Client: My target is a bacterial DNA-binding transcriptional regulator of the MarR family. The site is mostly helical, with some loop residues, and the binder is a 71-residue minibinder.

Target sequence: MSTKSEAIAGIVDNLQRIIQVVNEQSKISERETGLTGPQQWAIKAIAEAEPVMVSELARRMHLHPATIGGILDRLETRGLITRTRSLEDRRVVHVDLTSQGKLYETNSPEVVHRLLKARLEDLYQEEIDRIALALKGLAKILGASENNTKPINPLDDNVRRRATDDGSDS

Starting binder: GAREEMRREIRELTADHRENYRAFAESMLPSDPDISGDDRAAARRDIRRFGRQMYLGYLFEVQGIRRRFSQ

Predicted structure:
């Protein structure tokens, strides 16, 4: 095995280990809170824009209004949000986090980002630069650069075909 | 042996994934009994879209298990 082959195997190895850490932290968050990923996503989206119209929330999350309704029903049952109908136009409903919803948002999956950020801040600048350069290069190789239009490996059967428009499909 | 332990861990992970998907899907289903059939179908399409991403996460975890046992 050459030195290049060993380095490539190590890169793939380390990426898989990183993904496993991220997935495990997500599972811990779900286990501790009892909330599914979409429910956690909705809480974060509400926190960024509250009070937010239900229609706007659906648009921001790229979900059908009926799906948002189901998610919000369950969040409201758990006491994490409130919905307030507008007195001027009863078709308009605004969503806010409750006190418990705000506590959850503080403990959300962004805990991983905060922990990572804190640990990175303890590193010397040179170490940060090496990590940043390596990850930028890896992201570019994987097509996950800043425009992030491809590659997505969604399970939706039409996304890959539209991106390539070649007619062959999984 | 180690191979049997790996398979046991993968079986447990798979069972957990299936239960997590079931709970996830139920959590996103509209609760309003008067919802139109079209709206219900749209919600199911959203559920399938997220379910495919959950499956990808599950596959990454399977690879993590295999990695741990392969030395």
């Amino acid at each position: 095995m050459s030195t290049k082959s060993e380095a490539i195997a190590g890169i793939v190895d380390n990426l898989q280990r990183i993904i496993q850490v991220v997935n495990e932290q997500s599972k811990i968050s779900e286990r501790e809170t009892g909330l599914t990923g979409p429910q956690q996503w909705a809480i974060k989206a509400i926190a960024e824009a509250e009070p937010v119209m239900v229609s706007e929330l659906a648009r921001r999350m790229h979900l059908h209004p009926a799906t948002i309704g189901g998610i919000l029903d369950r969040l409201e049952t758990r006491g994490l949000i409130t919905r307030t109908r507008s007195l001027e136009d009863r078709r308009v409903v605004h969503v806010d986090l409750t006190s418990q919803g705000k506590l959850y948002e503080t403990n959300s999956p962004e805990v991983v980002h905060r922990l990572l950020k804190a640990r990175l801040e303890d590193l010397y600048q040179e170490e940060i630069d090496r990590i940043a350069l390596a990850l930028k290069g890896l992201a570019k190789i994987l097509g996950a650069s800043e425009n992030n239009t491809k590659p997505i490996n969604p399970l939706d059967d039409n996304v890959r075909r539209r991106a390539t428009d070649d007619g062959s499909d999984s | 042996g180690a191979r049997e332990e790996m398979r046991r861990e993968i079986r447990e992970l798979t069972a957990d994934h299936r239960e997590n998907y079931r709970a996830f899907a139920e959590s996103m289903l509209p609760s309003d009994p008067d919802i139109s059939g079209d709206d219900r179908a749209a919600a199911r399409r959203d559920i399938r879209r997220f379910g495919r991403q959950m499956y990808l996460g599950y596959l990454f975890e399977v690879q993590g298990i295999r990695r741990r046992f392969s030395q």

How do they fit together?

Consultant: Every structure and change in binding I describe is a computational prediction, not an experimental observation. In the binder's first helix, Phe24 and Met28 rest against target Pro38, and Ser27 hydrogen-bonds to target Thr36. The loop that follows meets target Ala66, Asp73 and Arg74. The second helix runs past target His62, Leu63, His64 and Thr67, then reaches target Asn23, Ile19 and Asp13. We compare each candidate with the incumbent, the best design so far, beginning with your starting binder.

Client: What does D46E do?

Consultant: It is predicted to impair binding. Asp46, in the binder's second helix, lies against target Leu63 and Thr67, and hydrogen-bonds to Thr67 and the backbone of target His64. With glutamate, the binder has no reliable placement, so I cannot describe its new contacts. The charge is unchanged, which suggests that the extra carbon puts the carboxylate out of register with its partners. Asp46 stays.

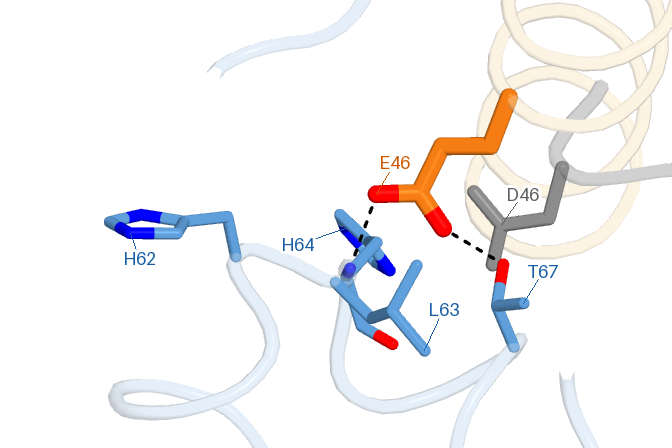
D46E is shown with the old side chain in gray, the new one in orange, and target His62, Leu63, His64 and Thr67 in blue. Each close-up shows one of several predicted models, with close polar atoms joined by dashes; some don't hold up in repeat predictions, and the text doesn't count them.

Client: And N20R, in the first helix?

Consultant: This replacement is predicted to improve binding greatly. Asn20 makes no lasting contact with the target, whereas arginine forms a salt bridge with target Glu30 and lies along target Lys27, despite their like charges. The binder also shifts, bringing its Ser27 against target Gln39. A long, positive side chain probably reaches an acidic partner that asparagine cannot. This candidate becomes the incumbent.

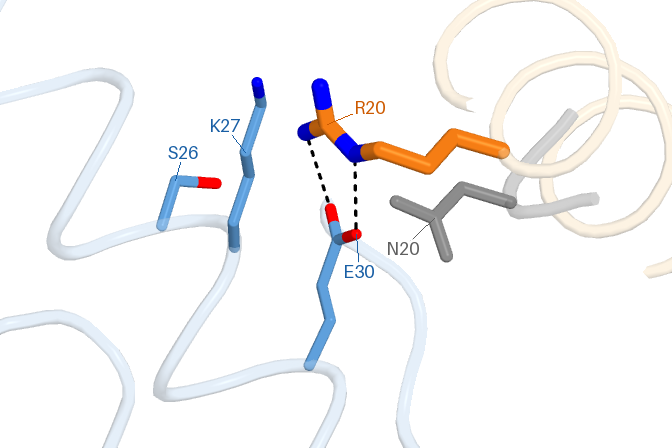
N20R appears beside target Ser26, Lys27 and Glu30.

Client: With Arg20 in place, how does D46N fare?

Consultant: It is predicted to impair binding severely. Asparagine is close to aspartate in size, but it is neutral and swaps a hydrogen-bond acceptor for a donor. Where this candidate sits is uncertain, so I can only infer that target Thr67 and the His64 backbone favor a charged acceptor. The incumbent stands.

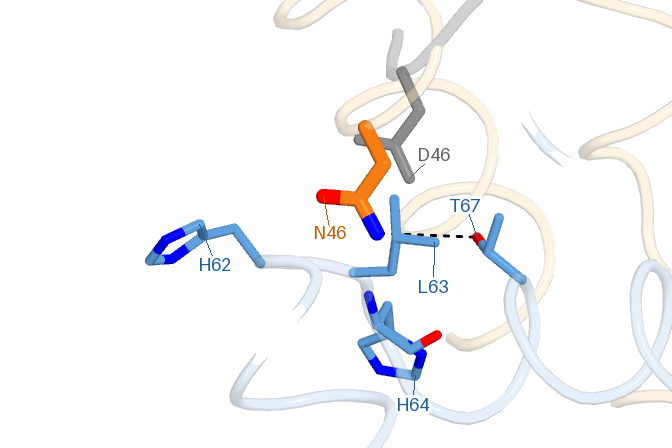
D46N is drawn with target His62, Leu63, His64 and Thr67.

Client: What about D46A?

Consultant: Alanine, too, is predicted to impair binding severely, and it yields no dependable arrangement of the complex. It suits a helix, but its methyl group cannot make aspartate's hydrogen bonds and offers less surface to target Leu63 and Thr67. Those losses are the likely cost, and Asp46 is kept.

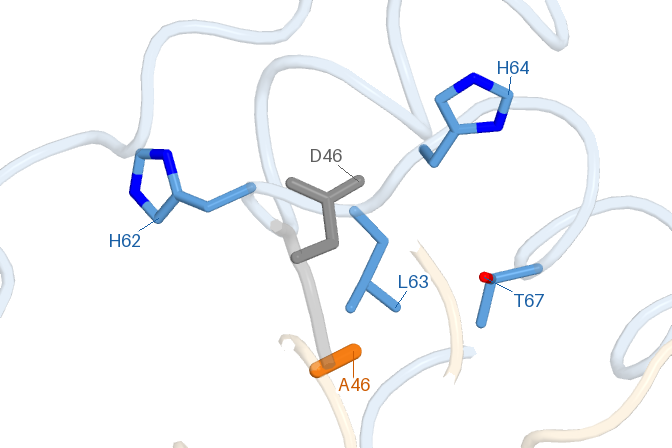
Target His62, Leu63, His64 and Thr67 accompany D46A.

Client: What happens with G64E, late in the second helix?

Consultant: Predicted binding is about the same. Gly64 only grazes target Gln16, and glutamate finds no consistent partner. Nearby, binder Glu61 gains a hydrogen bond to target Asn23 while the backbone of binder Gly57 loses its own, changes that may offset each other. The replacement is not carried forward.

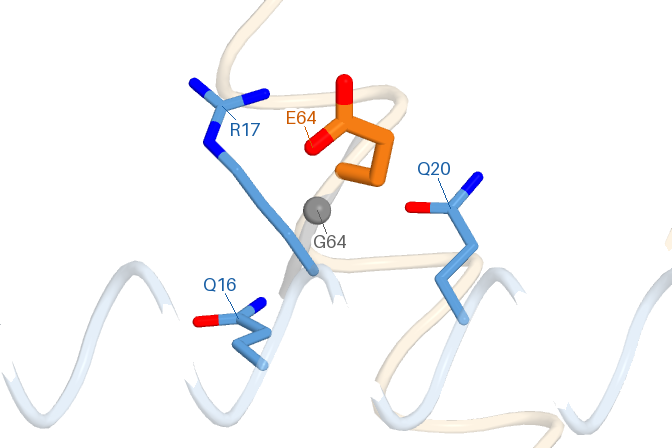
G64E is shown near target Gln16, Arg17 and Gln20.

Client: How does F50M compare?

Consultant: It is predicted to improve binding. In the incumbent's second helix, Phe50 presses against target Pro38, Trp41 and Leu63. Methionine keeps the contacts with Trp41 and Leu63, gives up Pro38, and the binder repositions. A flexible nonpolar chain may settle into this hydrophobic patch more easily than a rigid ring. Met50 joins Arg20 in the incumbent.

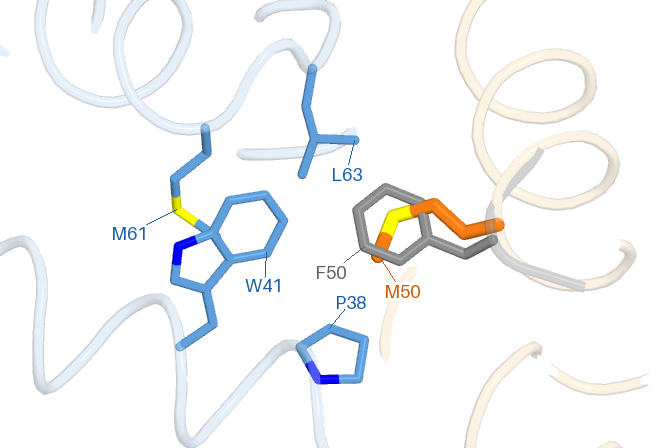
F50M appears with target Pro38, Trp41, Met61 and Leu63.

Client: What does R20K do?

Consultant: Lysine is predicted to impair binding. It preserves the salt bridge to target Glu30 and the hydrogen bond that Arg20 now makes to target Ser26. However, the packing against target Lys27 disappears, along with the close approach of like charges, and the binder moves. Positive charge seems to be only part of the benefit, with arginine's reach and broad, flat tip perhaps supplying the rest. Arg20 remains.

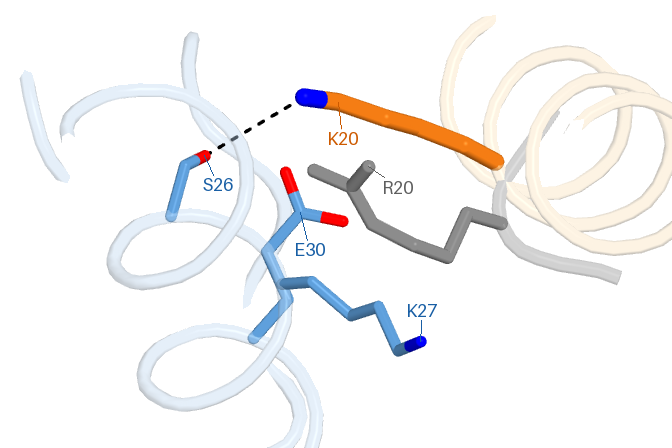
R20K is drawn beside target Ser26, Lys27 and Glu30.

Client: And R20E?

Consultant: Reversing the charge is predicted to impair binding sharply. Glutamate holds none of arginine's contacts with target Ser26, Lys27 and Glu30, and binder Ala43 also comes away from target Thr67. Repulsion from Glu30 is a plausible cause, and the neighboring Lys27 provides no substitute salt bridge. The incumbent is unchanged.

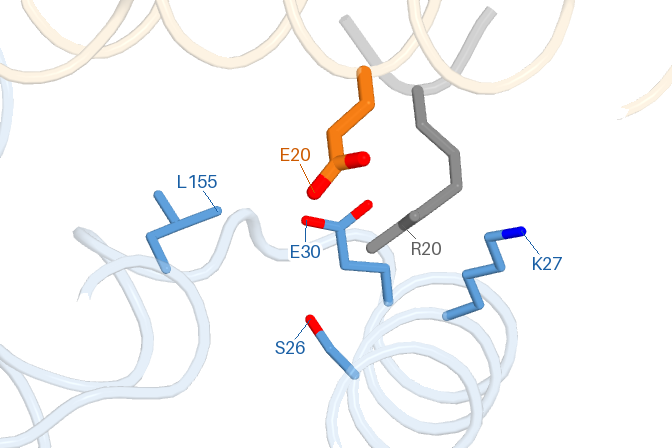
R20E is shown with target Ser26, Lys27, Glu30 and Leu155.

Client: What comes of R45A, in the second helix?

Consultant: It is predicted to leave binding essentially unchanged. Neither arginine nor alanine engages the target steadily here, so there is apparently little to lose, even directly beside binder Asp46. The incumbent keeps Arg45.

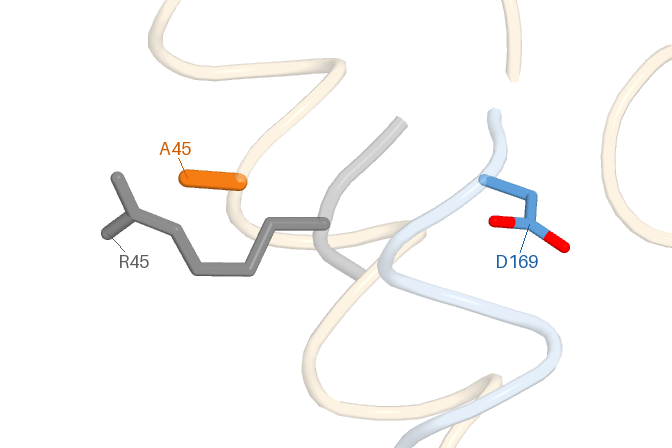
R45A appears with target Asp169.

Client: How about R20H?

Consultant: This candidate is predicted to impair binding. Histidine merely brushes target Glu30, without arginine's salt bridge or its contacts with target Ser26 and Lys27. It is shorter and mostly uncharged at neutral pH, and either property could explain the loss. Arg20 is retained.

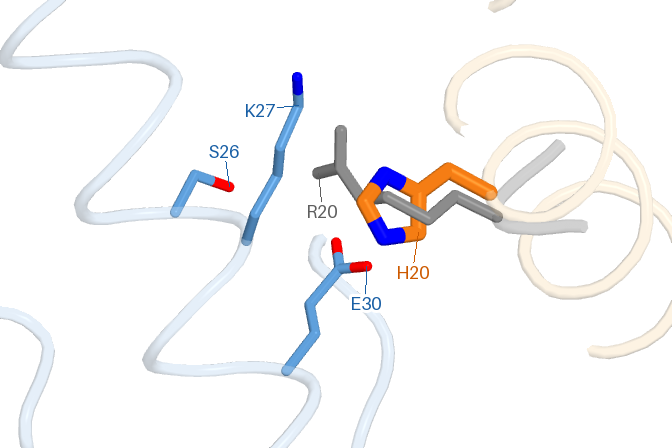
Target Ser26, Lys27 and Glu30 are drawn around R20H.

Client: What does S27D do in the first helix?

Consultant: It is predicted to impair binding. Ser27 hydrogen-bonds to target Thr36 and nestles against Thr36 and Gln39. Aspartate keeps these contacts, adds a hydrogen bond to Gln39, and meets target Arg74 through packing and a backbone hydrogen bond, as the binder shifts. The contacts alone do not explain the result, though partly burying a charge may cost more than the new bonds repay. Ser27 stays.

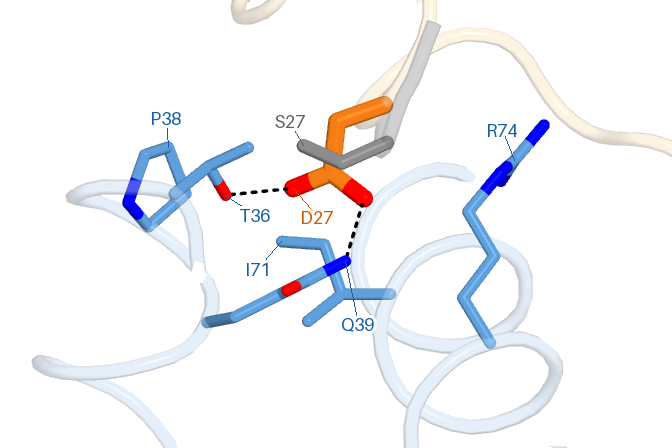
S27D is shown among target Thr36, Pro38, Gln39, Ile71 and Arg74.

Client: And Q53Y, in the second helix?

Consultant: No appreciable change in binding is predicted. Gln53 skims target Pro151, Asn153, Asp156 and Asn158, while tyrosine makes only glancing contact with target Ile152. Binder Arg20 gains a hydrogen bond to target Asn23, without evident benefit. The ring seems to find no pocket, and the incumbent keeps Gln53.

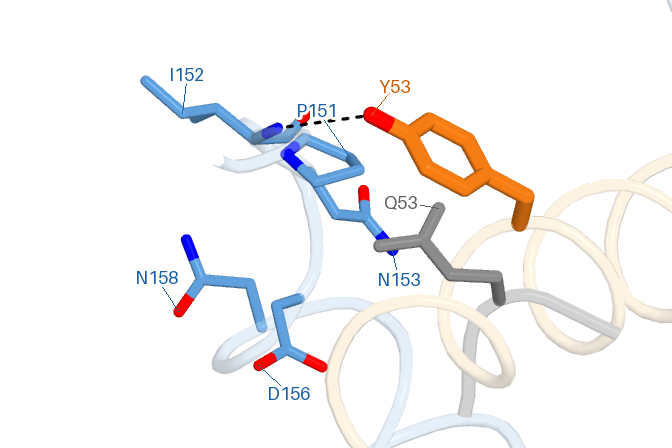
Q53Y appears with target Pro151, Ile152, Asn153, Asp156 and Asn158.

Client: What is the outlook for D46L?

Consultant: Leucine is predicted to impair binding heavily, and this candidate cannot be placed on the target with any certainty. Leucine branches as aspartate does and might seem a match for target Leu63, but its side chain cannot hydrogen-bond to target Thr67 or the His64 backbone. Nonpolar bulk appears to be no substitute, so Asp46 remains.

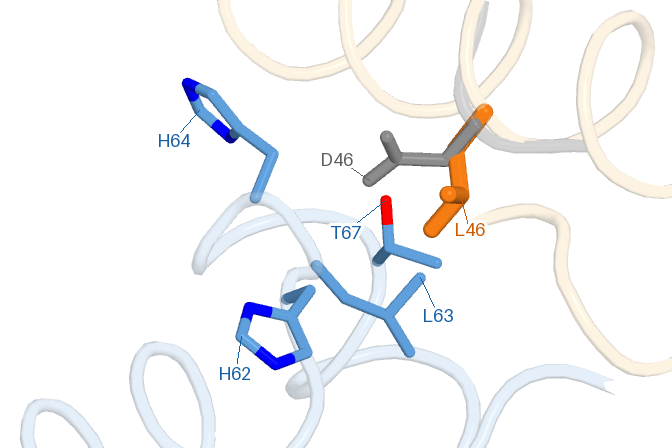
The D46L variant is laid onto the earlier design's pose, beside target His62, Leu63, His64 and Thr67.

Client: How does M28Q fare?

Consultant: It is predicted to impair binding greatly. From the first helix, Met28 fits among target Pro38, Leu63, Thr67 and Ile71. Glutamine trades that packing for a hydrogen bond to target Thr36. The binder shifts, and its Ser27 loses hold of target Thr36 and Gln39. A polar amide probably suits this largely hydrophobic patch poorly, despite its similar length. Met28 is kept.

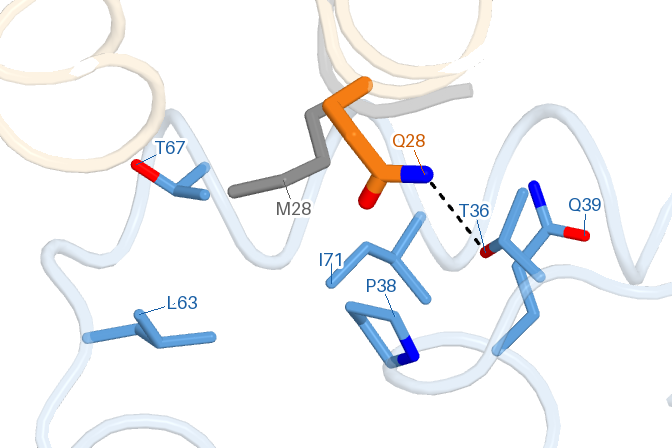
M28Q is drawn with target Thr36, Pro38, Gln39, Leu63, Thr67 and Ile71.

Client: What about S27N?

Consultant: Asparagine here is predicted to impair binding. Serine's hydrogen bond to target Thr36 is lost, leaving only faint contact with target Thr36, Gln39 and Arg74. As the binder moves, its Met28 parts from target Leu63 and its Ala43 from target Thr67. Taken with S27D, this suggests a spot that suits a small hydroxyl better than a larger polar group. The incumbent holds.

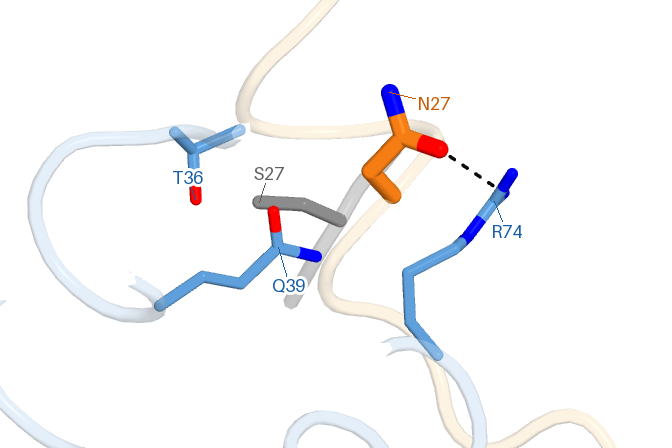
S27N appears beside target Thr36, Gln39 and Arg74.

Client: What does F60N do?

Consultant: Binding is predicted to stay about level. Phe60, in the second helix, leans on target Gln16 and Ile19, whereas asparagine hydrogen-bonds to the backbone of Gln16. The polar contact may make up for the lost packing, so a ring does not look essential. Phe60 stays in the incumbent.

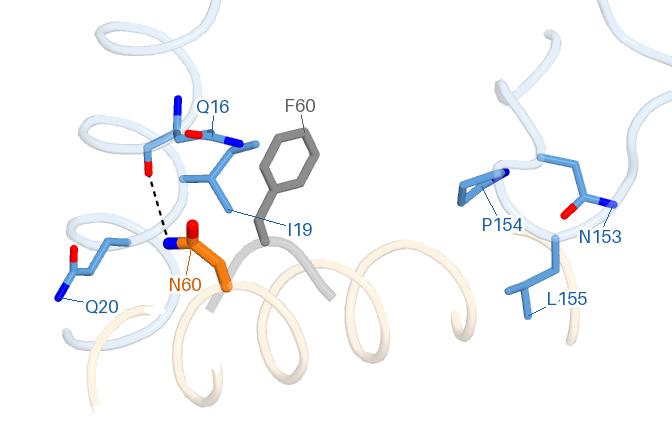
F60N is shown with target residues including Gln16, Ile19 and Gln20.

Client: And F24M, in the first helix?

Consultant: This replacement is predicted to improve binding. Both side chains rest on target Pro38. Elsewhere, binder Ser31 gains packing against target Asp73, while binder Met28 and Ala43 lose theirs against target Leu63 and Thr67, respectively. These exchanges give no clear explanation, although methionine may adapt more readily to the proline ring. Met24 is carried into the new incumbent.

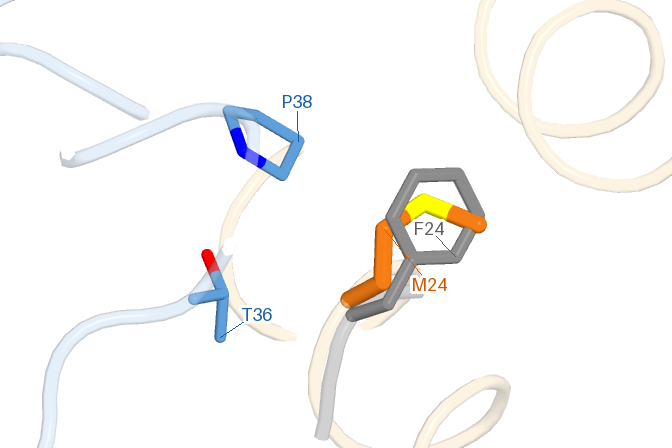
F24M is drawn next to target Thr36 and Pro38.

Client: How does R20V compare?

Consultant: Valine is predicted to impair binding. In this incumbent, Arg20 lies along target Lys27 and forms a salt bridge with target Glu30, which valine scarcely reaches. A short, uncharged side chain presumably cannot span the gap, consistent with the other replacements here. Arg20 is retained.

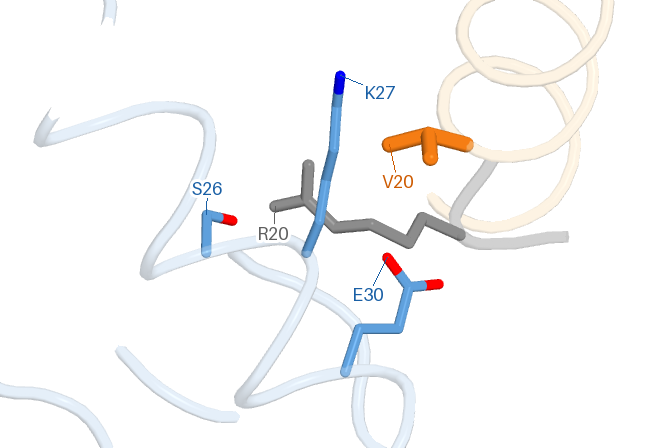
R20V appears with target Ser26, Lys27 and Glu30.

Client: Which design ranks best overall?

Consultant: The one carrying N20R/F24M/F50M, a combination predicted to improve binding greatly over the start. Its interface is modelled with confidence.

Final sequence: GAREEMRREIRELTADHRERYRAMAESMLPSDPDISGDDRAAARRDIRRMGRQMYLGYLFEVQGIRRRFSQ

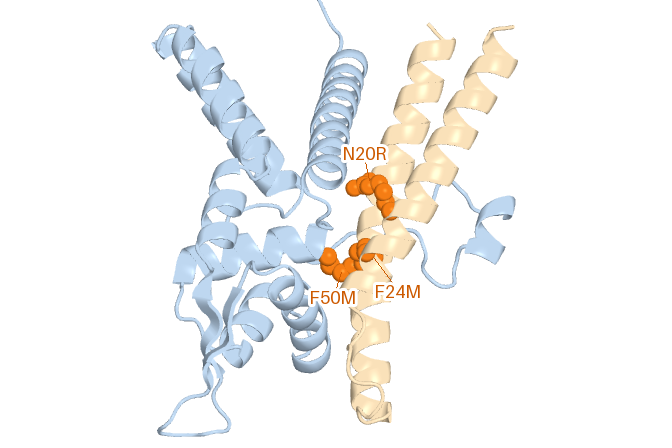
The whole final complex is shown with the target in pale blue, the binder in pale orange, and the side chains changed by N20R/F24M/F50M as orange spheres.

Client: What does this target want from a binder?

Consultant: The predictions favor aspartate at binder position 46, where a short carboxylate meets target Thr67 and the His64 backbone. At position 20 they favor arginine, which reaches target Glu30 while lying against target Lys27. Position 27 does best with a small serine beside target Thr36.

For the hydrophobic surface around target Pro38, Trp41 and Ile71, they favor methionine at binder positions 24, 28 and 50. It outranks phenylalanine at 24 and 50, and glutamine at 28. Binder positions 45, 53, 60 and 64 look more tolerant, though each judgment rests on a single replacement.

The predictions argue most strongly against a neutral residue at 46, a negative charge at 20 and a polar amide at 28. They also disfavor lengthening Asp46, shortening Arg20 and enlarging Ser27, even when the replacement keeps the charge or adds contacts.